Replacements in a nanobody designed against a DUF2541 family protein

Target, a DUF2541 family protein from Alphaproteobacteria: MVPKSLVPAFLGFALGVAATAPAAAQQVDFLGSRMVADLSETDVIQADGAERYTAVRLCVAQRAVHFRDLDVFFANGGHQDSIVRLEIPAGDCTRWIDLRGGARNIDRIVMRYDTLVNMGVQAEVSAYGRR

Starting nanobody, numbered sequentially along the chain: QVQLAETGGGLVQPGGARTLSCAASESISSFDAMGWYRQAPGKPRELVAEISRSGKTFYGDSLKGRFTISRDNAANTVNLQMNNLAPEDTALYYCNAIRLGGYVARMYWGQGTQVTVSS

Computed backbone of the complex, before any changes:
């Protein structure tokens, strides 16, 4: 038997407590990496298109890379041409590069390089997406 | 020269917790962001967590919400609280600091501290 009138009908005073503002944290996924072969002009990091991202970042290890171009291809057929003639030293990254149109499903990232000097050590390029 | 020093690594039992700390030779407020990366044998280095100058945080997807990055301006440290540790969290953990110059994120790295989760 329910006690009479001990339960006030709270009529929608959902009082704006910071009830589960989710952490303002964003998720970052590793999208893939490529070892840059000597004399290579183009590499592709294939993503599966399942997740939506707001930005991408490239990180370089082992050896500096001079990017001529970076294209992000979206699952719906569009693309974004982002980096024009940028050298990234080994150990450094690009800043987060915002994707136009908000959160986007990525099909692939196409990286185009200036010709590398043959010195035996391959650069490694890693791509990350921020959700 | 920017120097970063990690502390707090070591051996941890599964399900345990641990806090990593990164002390910087310069004010941590002078960087645009700071963070933690990790590298397990045979795997690429992966982002664990990053905190911007404004306090916005970003986490790697593999963490399943178990890790929290924070900044302590008074102690001049960036800390990583790790909870419910599992063997897959075994890695060398690196602190990093970031200065932006145009489109380049200049990355400063510590030497790393080993976290080993034994079963």
């Amino acid at each position: 038997m329910v006690p009479k009138s001990l339960v006030p009908a709270f009529l929608g005073f959902a009082l704006g407590v910071a009830a589960t503002a989710p952490a303002a944290a964003q998720q970052v996924d590793f999208l893939g990496s490529r070892m840059v072969a000597d004399l290579s002009e183009t590499d592709v990091i294939q993503a599966d298109g399942a997740e939506r991202y707001t930005a991408v970042r490239l990180c370089v290890a082992q050896r500096a890379v001079h990017f001529r171009d970076l294209d992000v291809f979206f699952a719906n057929g569009g693309h974004q041409d982002s980096i024009v003639r940028l050298e990234i030293p080994a150990g450094d990254c690009t800043r987060w590069i915002d994707l136009r149109g908000g959160a986007r499903n990525i099909d692939r990232i196409v990286m185009r390089y200036d010709t590398l000097v043959n010195m035996g050590v391959q650069a490694e390029v890693s791509a990350y997406g921020r959700r | 020269q920017v120097q970063l020093a990690e502390t707090g690594g070591g051996l941890v039992q599964p399900g345990g917790a641990r806090t990593l700390s990164c002390a910087a030779s310069e004010s941590i407020s002078s960087f645009d962001a700071m963070g933690w990366y990790r590298q397990a044998p045979g795997k690429p280095r992966e982002l664990v967590a990053e905190i911007s100058r404004s306090g916005k945080t970003f986490y790697g997807d593999s963490l399943k919400g178990r890790f929290t990055i924070s900044r302590d301006n008074a102690a001049n440290t960036v800390n990583l609280q790790m909870n419910n540790l599992a063997p897959e969290d075994t890695a060398l953990y690196y602190c990093n600091a970031i200065r932006l110059g145009g489109y380049v994120a200049r990355m400063y790295w510590g030497q790393g501290t080993q976290v080993t989760v034994s079963s």

All structures were computed, not measured, as was every judgement of whether a replacement strengthened, weakened or maintained binding.

Trial 1. E50V+L100Y made a far poorer predicted binder than the starting design, which remained the incumbent. Glu50 in CDR2 had formed a salt bridge with the target's Arg57, and Leu100 in CDR3 had rested against its Arg95. Valine cannot pair with a charge and tyrosine needs more room than leucine, so either could have been responsible. The variant could not be placed reliably on the target.

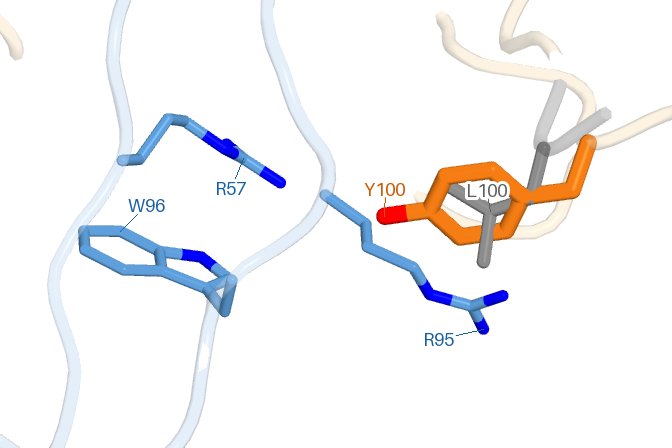
L100Y near target Arg57, Arg95 and Trp96, overlaid on the earlier design's pose, with the old side chain gray, the new one orange and target residues blue. Here and below, any dashes link polar atoms that lie close in one sampled model; some don't hold up in repeat predictions, and the text doesn't count them.

Trial 2. F58I, in CDR2, was predicted to bind more tightly and became the incumbent. Phe58 had lain against the target's Gln26 and Arg130; isoleucine kept those contacts and also reached Val28 and Trp96. A compact, branched side chain apparently fitted this partly hydrophobic patch better than a flat ring.

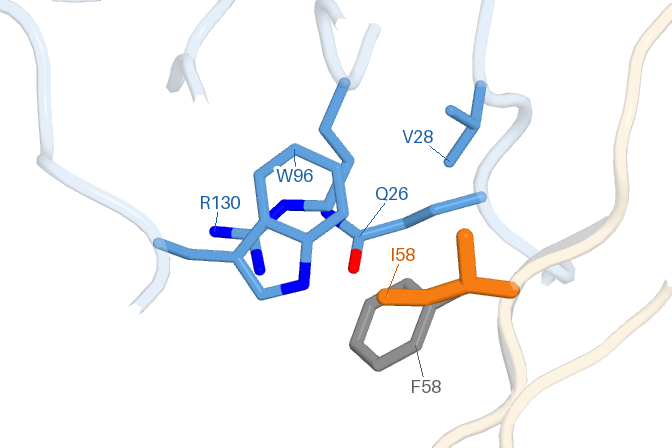
F58I with target Gln26, Val28, Trp96 and Arg130.

Trial 3. A105G, in CDR3, was predicted to destabilize the complex severely and was dropped. Ala105 had packed against the target's Cys93 and hydrogen-bonded to it backbone to backbone. Glycine removes the methyl group and loosens the chain, which may have undermined that pairing, although no dependable model of the complex emerged.

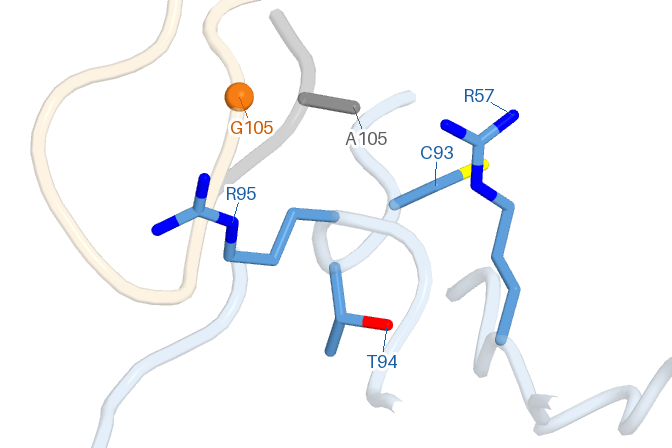
A105G with target Arg57, Cys93, Thr94 and Arg95.

Trial 4. A105Y was expected to hurt greatly and was discarded, again without a credible binding pose. Where alanine had sat close against the target's Cys93, there was probably no room for an aromatic ring.

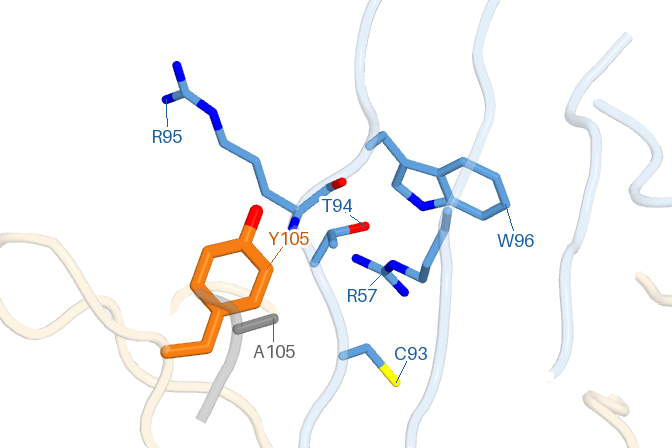
A105Y overlaid on the earlier design's pose, near target Cys93, Thr94, Arg95 and Trp96.

Trial 5. Y59I+V104I gave a far better predicted binder, the new incumbent, which also retained F58I. In CDR2, Ile59 preserved tyrosine's contact with target Ala25 and its backbone bonds to Gln26 and Val28. In CDR3, Ile104 touched target Leu86 and Asp92 as valine had, and its extra carbon extended the packing to Ile88. The nanobody framework also gained packing, Leu47 against target Trp96 and Tyr128, and Asp61 against target Arg131. Both new side chains are hydrophobic and favor an extended backbone, which plausibly suited binding along the target's strands, but their contributions could not be separated.

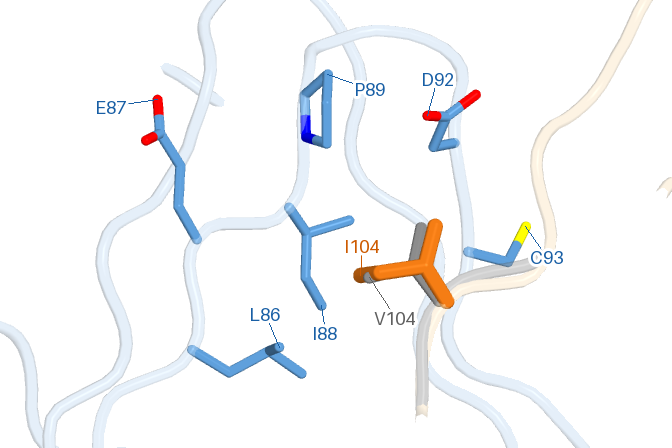
V104I with target Leu86, Ile88 and Asp92.

Trial 6. I98L left predicted binding essentially unchanged, and the incumbent stayed. Both isoleucine and leucine at this CDR3 position only grazed the target's Arg57, so the difference in branching probably had little to act on.

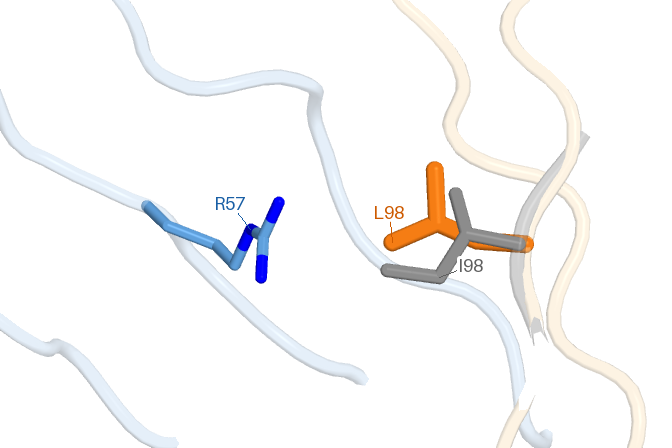
I98L beside target Arg57.

Trial 7. T57V+R106Y was predicted to bind far more weakly and was set aside. Thr57 in CDR2 had made a backbone pairing with target Gln26, while Arg106 in CDR3 had lain against target Asp92. The replacements removed a hydroxyl from the former and, from the latter, a positive charge beside an acidic residue. With no trustworthy pose, it remained unclear which mattered.

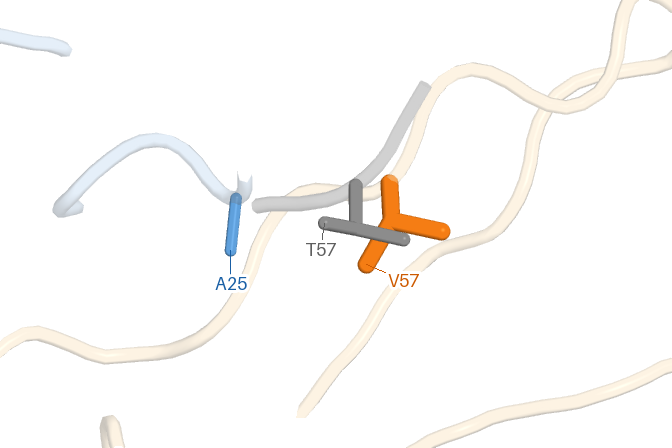
T57V beside target Ala25.

Trial 8. G102Y+Y103F, both in CDR3, was about as good a predicted binder as the incumbent and did not displace it. Gly102 had hydrogen-bonded through its backbone to target Arg95; Tyr102 hardly met that residue, but the nanobody's Gly101 took over the bond. Phe103 lost the hydroxyl that had bonded to the backbone of target Ser82, while keeping the packing on Leu86 and the backbone pairing with Arg95. This part of the loop seemed able to adjust.

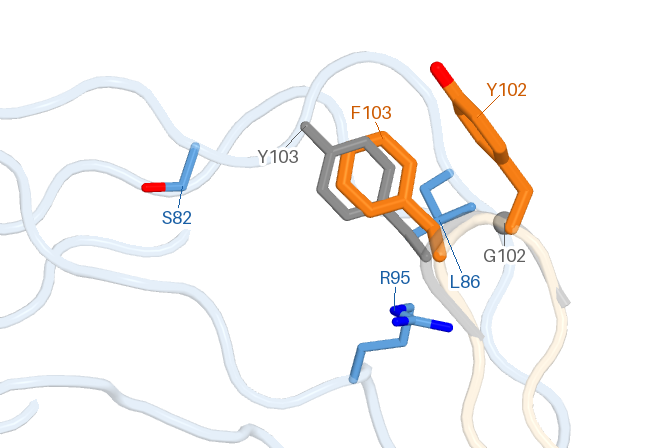
G102Y and Y103F with target Ser82, Leu86 and Arg95.

Trial 9. For L100F+Y103R the prediction was weaker binding, so the incumbent held. Phe100 still lay against target Arg95, and Arg103 kept tyrosine's contacts with target Leu86 and Arg95 but not Ser82. Elsewhere, hydrogen bonds from the nanobody's Glu50 to target Trp96 and from its Gly102 to target Arg95 disappeared. The larger ring or the added positive charge near Arg95 may have shifted the loop.

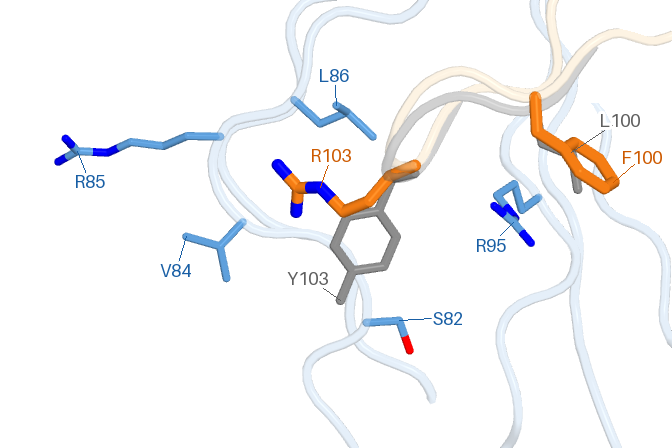
L100F and Y103R with target Ser82, Arg85, Leu86 and Arg95.

Trial 10. E50G+R106D was expected to do great harm and was not kept. Glycine stripped away the carboxylate with which Glu50 had engaged target Arg57 and Trp96, and Asp106 put a negative charge where arginine had adjoined target Asp92. Either change could have spoiled the charge matching, but the variant had no convincing pose to inspect.

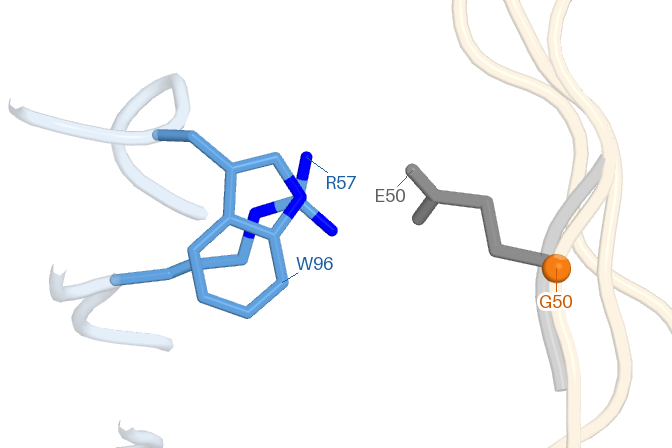
E50G overlaid on the earlier design's pose, near target Arg57 and Trp96.

Trial 11. K56S+A105S was a poorer predicted binder and was passed over. Position 56 in CDR2 had no consistent target contact with either side chain. Ser105 maintained alanine's contacts with target Cys93 and added a hydrogen bond to the backbone of Thr94. However, the nanobody's Glu50 lost its bond to target Trp96, and the backbone bond to target Arg95 moved from Gly102 to Gly101. Burying a hydroxyl may have cost more than the new bond returned, though an effect of K56S could not be excluded.

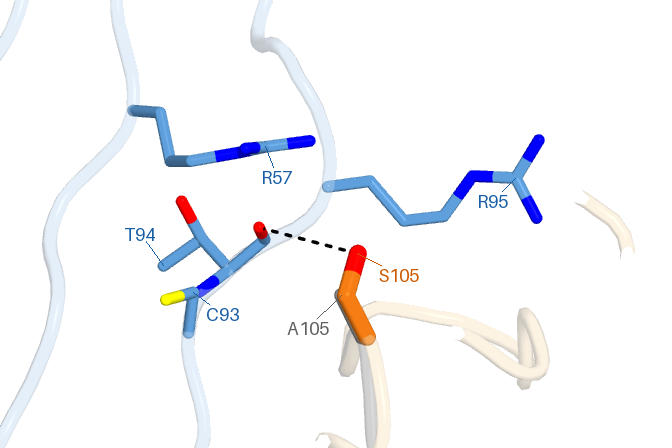
A105S with target Arg57, Cys93, Thr94 and Arg95.

Trial 12. Y103S+R106K was expected neither to help nor to hurt appreciably, leaving the incumbent in place. Ser103 gave up the bond to target Ser82 yet still touched Leu86 and paired with the backbone of Arg95. Lys106 turned arginine's packing against target Asp92 into a salt bridge. Either the ring at 103 was dispensable or the salt bridge offset its loss.

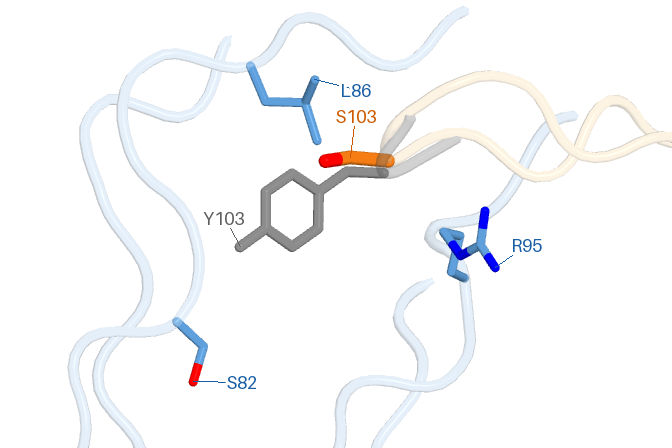
Y103S with target Ser82, Leu86 and Arg95.

Trial 13. I104L+R106K was predicted to bind about as tightly as the incumbent and was not adopted. Leu104 retained target Ile88 but lost Leu86 and Asp92, and the nanobody's Tyr103 also came away from target Leu86. Lys106 again formed a salt bridge with target Asp92, perhaps compensating for the reduced packing.

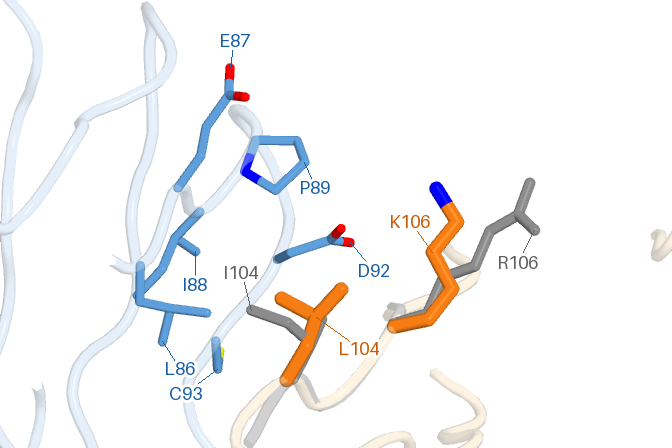
I104L and R106K with target Leu86, Ile88 and Asp92.

Trial 14. I59L+M107N was predicted to destabilize the complex strongly and went no further. Leu59 reproduced isoleucine's contacts with target Ala25, Gln26 and Val28. In CDR3, Met107 had spread over target Gly91, Asp92 and Cys93; the shorter, polar asparagine kept the backbone bond to Asp92 but traded that packing for a hydrogen bond to the Gly91 backbone. Framework packing of Leu47 on target Trp96 and Asp61 on target Arg131 also lapsed. Losing methionine's nonpolar surface was a plausible cause, but Leu59 may have contributed.

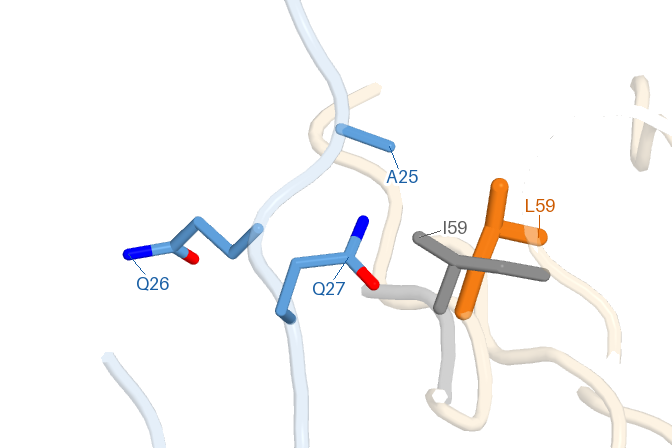
I59L with target Ala25, Gln26 and Gln27.

Trial 15. Much weaker binding was predicted for I59S+Y103P, and the incumbent stood. Ser59 kept the backbone bonds to target Gln26 and Val28 but no longer packed against Ala25. Pro103 lost the bond to target Ser82 while staying in contact with Leu86 and Arg95. In the framework, Leu47 left target Trp96 and Tyr128, and Lys64 left target Gln27. The small serine may have supported this region poorly, or proline may have strained CDR3.

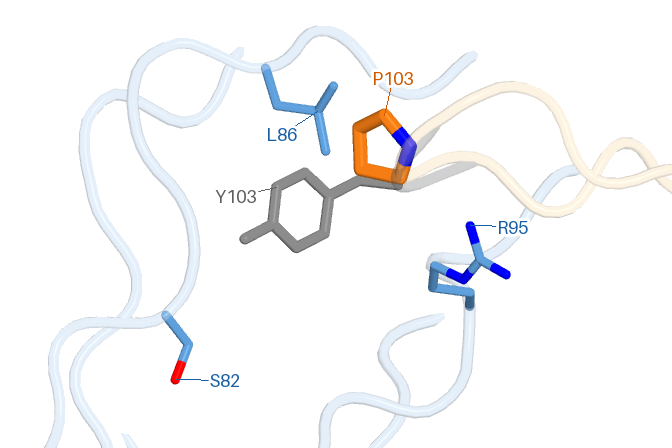
Y103P with target Ser82, Leu86 and Arg95.

Trial 16. A105L yielded a far poorer predicted binder, with no reliable pose, and was rejected. Leucine is nonpolar like alanine, so its bulk beside target Cys93 was the likely problem. Together with the glycine and tyrosine results, this suggested a space closely fitted to a methyl group.

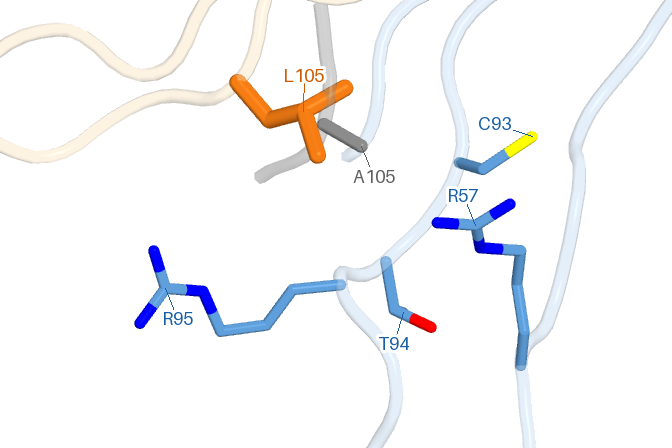
A105L overlaid on the earlier design's pose, near target Arg57, Cys93, Thr94 and Arg95.

Trial 17. I59W+Y103F was expected to hurt badly and left the incumbent unchanged. Trp59 held the backbone pairing with target Gln26 and Val28 but lost Ala25, and Phe103 again lacked the bond to target Ser82. Framework residue Asp61 gained a hydrogen bond to target Gln27, but Pro44, Arg45 and Leu47 lost their contacts with target Phe30, Tyr128 and Trp96, respectively. Since Phe103 had been tolerated in trial 8, the bulky tryptophan was the likelier cause.

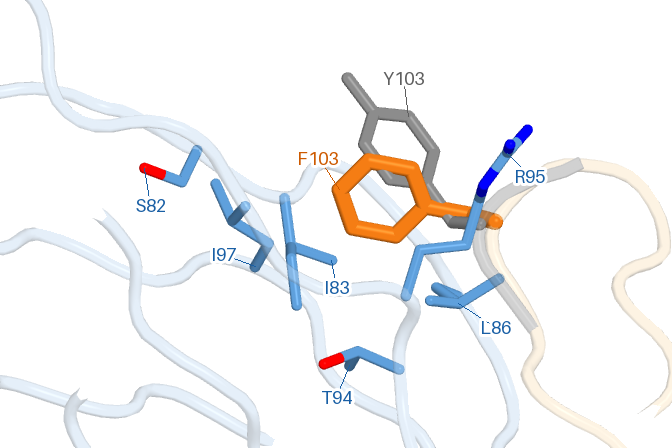
Y103F with target Ser82, Leu86 and Arg95.

The best design was the incumbent from trial 5, F58I+Y59I+V104I, a far better predicted binder than the start, with a confidently modelled interface.

Final sequence: QVQLAETGGGLVQPGGARTLSCAASESISSFDAMGWYRQAPGKPRELVAEISRSGKTIIGDSLKGRFTISRDNAANTVNLQMNNLAPEDTALYYCNAIRLGGYIARMYWGQGTQVTVSS

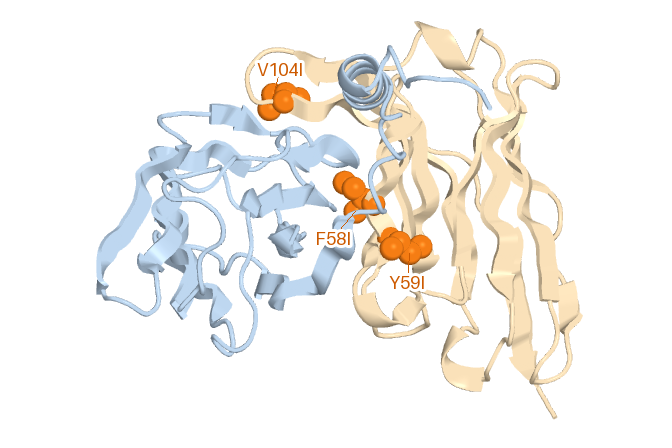
The final complex, with the target pale blue, the nanobody pale orange and side chains that differ from the start as orange spheres.

The predictions favored a binder that paired its backbone with two stretches of the target: binder residues 57, 59 and 61 along Gln26 to Val28, and 103, 105 and 107 along Asp92 to Arg95. Around these pairings they favored moderately sized nonpolar side chains: isoleucine at 58 and 59, isoleucine or possibly leucine at 104 against target Ile88, methionine at 107 and, most clearly, alanine at 105. Framework Leu47 against target Trp96 and Tyr128 accompanied the best design. Glutamate at 50 facing target Arg57, and arginine or lysine at 106 facing target Asp92, appeared worth keeping, although neither position was tested alone. Positions 98, 102 and 103 allowed some variation.

The predictions argued against glycine or bulk at 105 and, less directly because the replacements came in pairs, against leucine, serine or tryptophan at 59, larger rings at 100, loss of the charges at 50 and 106, and giving up nonpolar packing for a new hydrogen bond.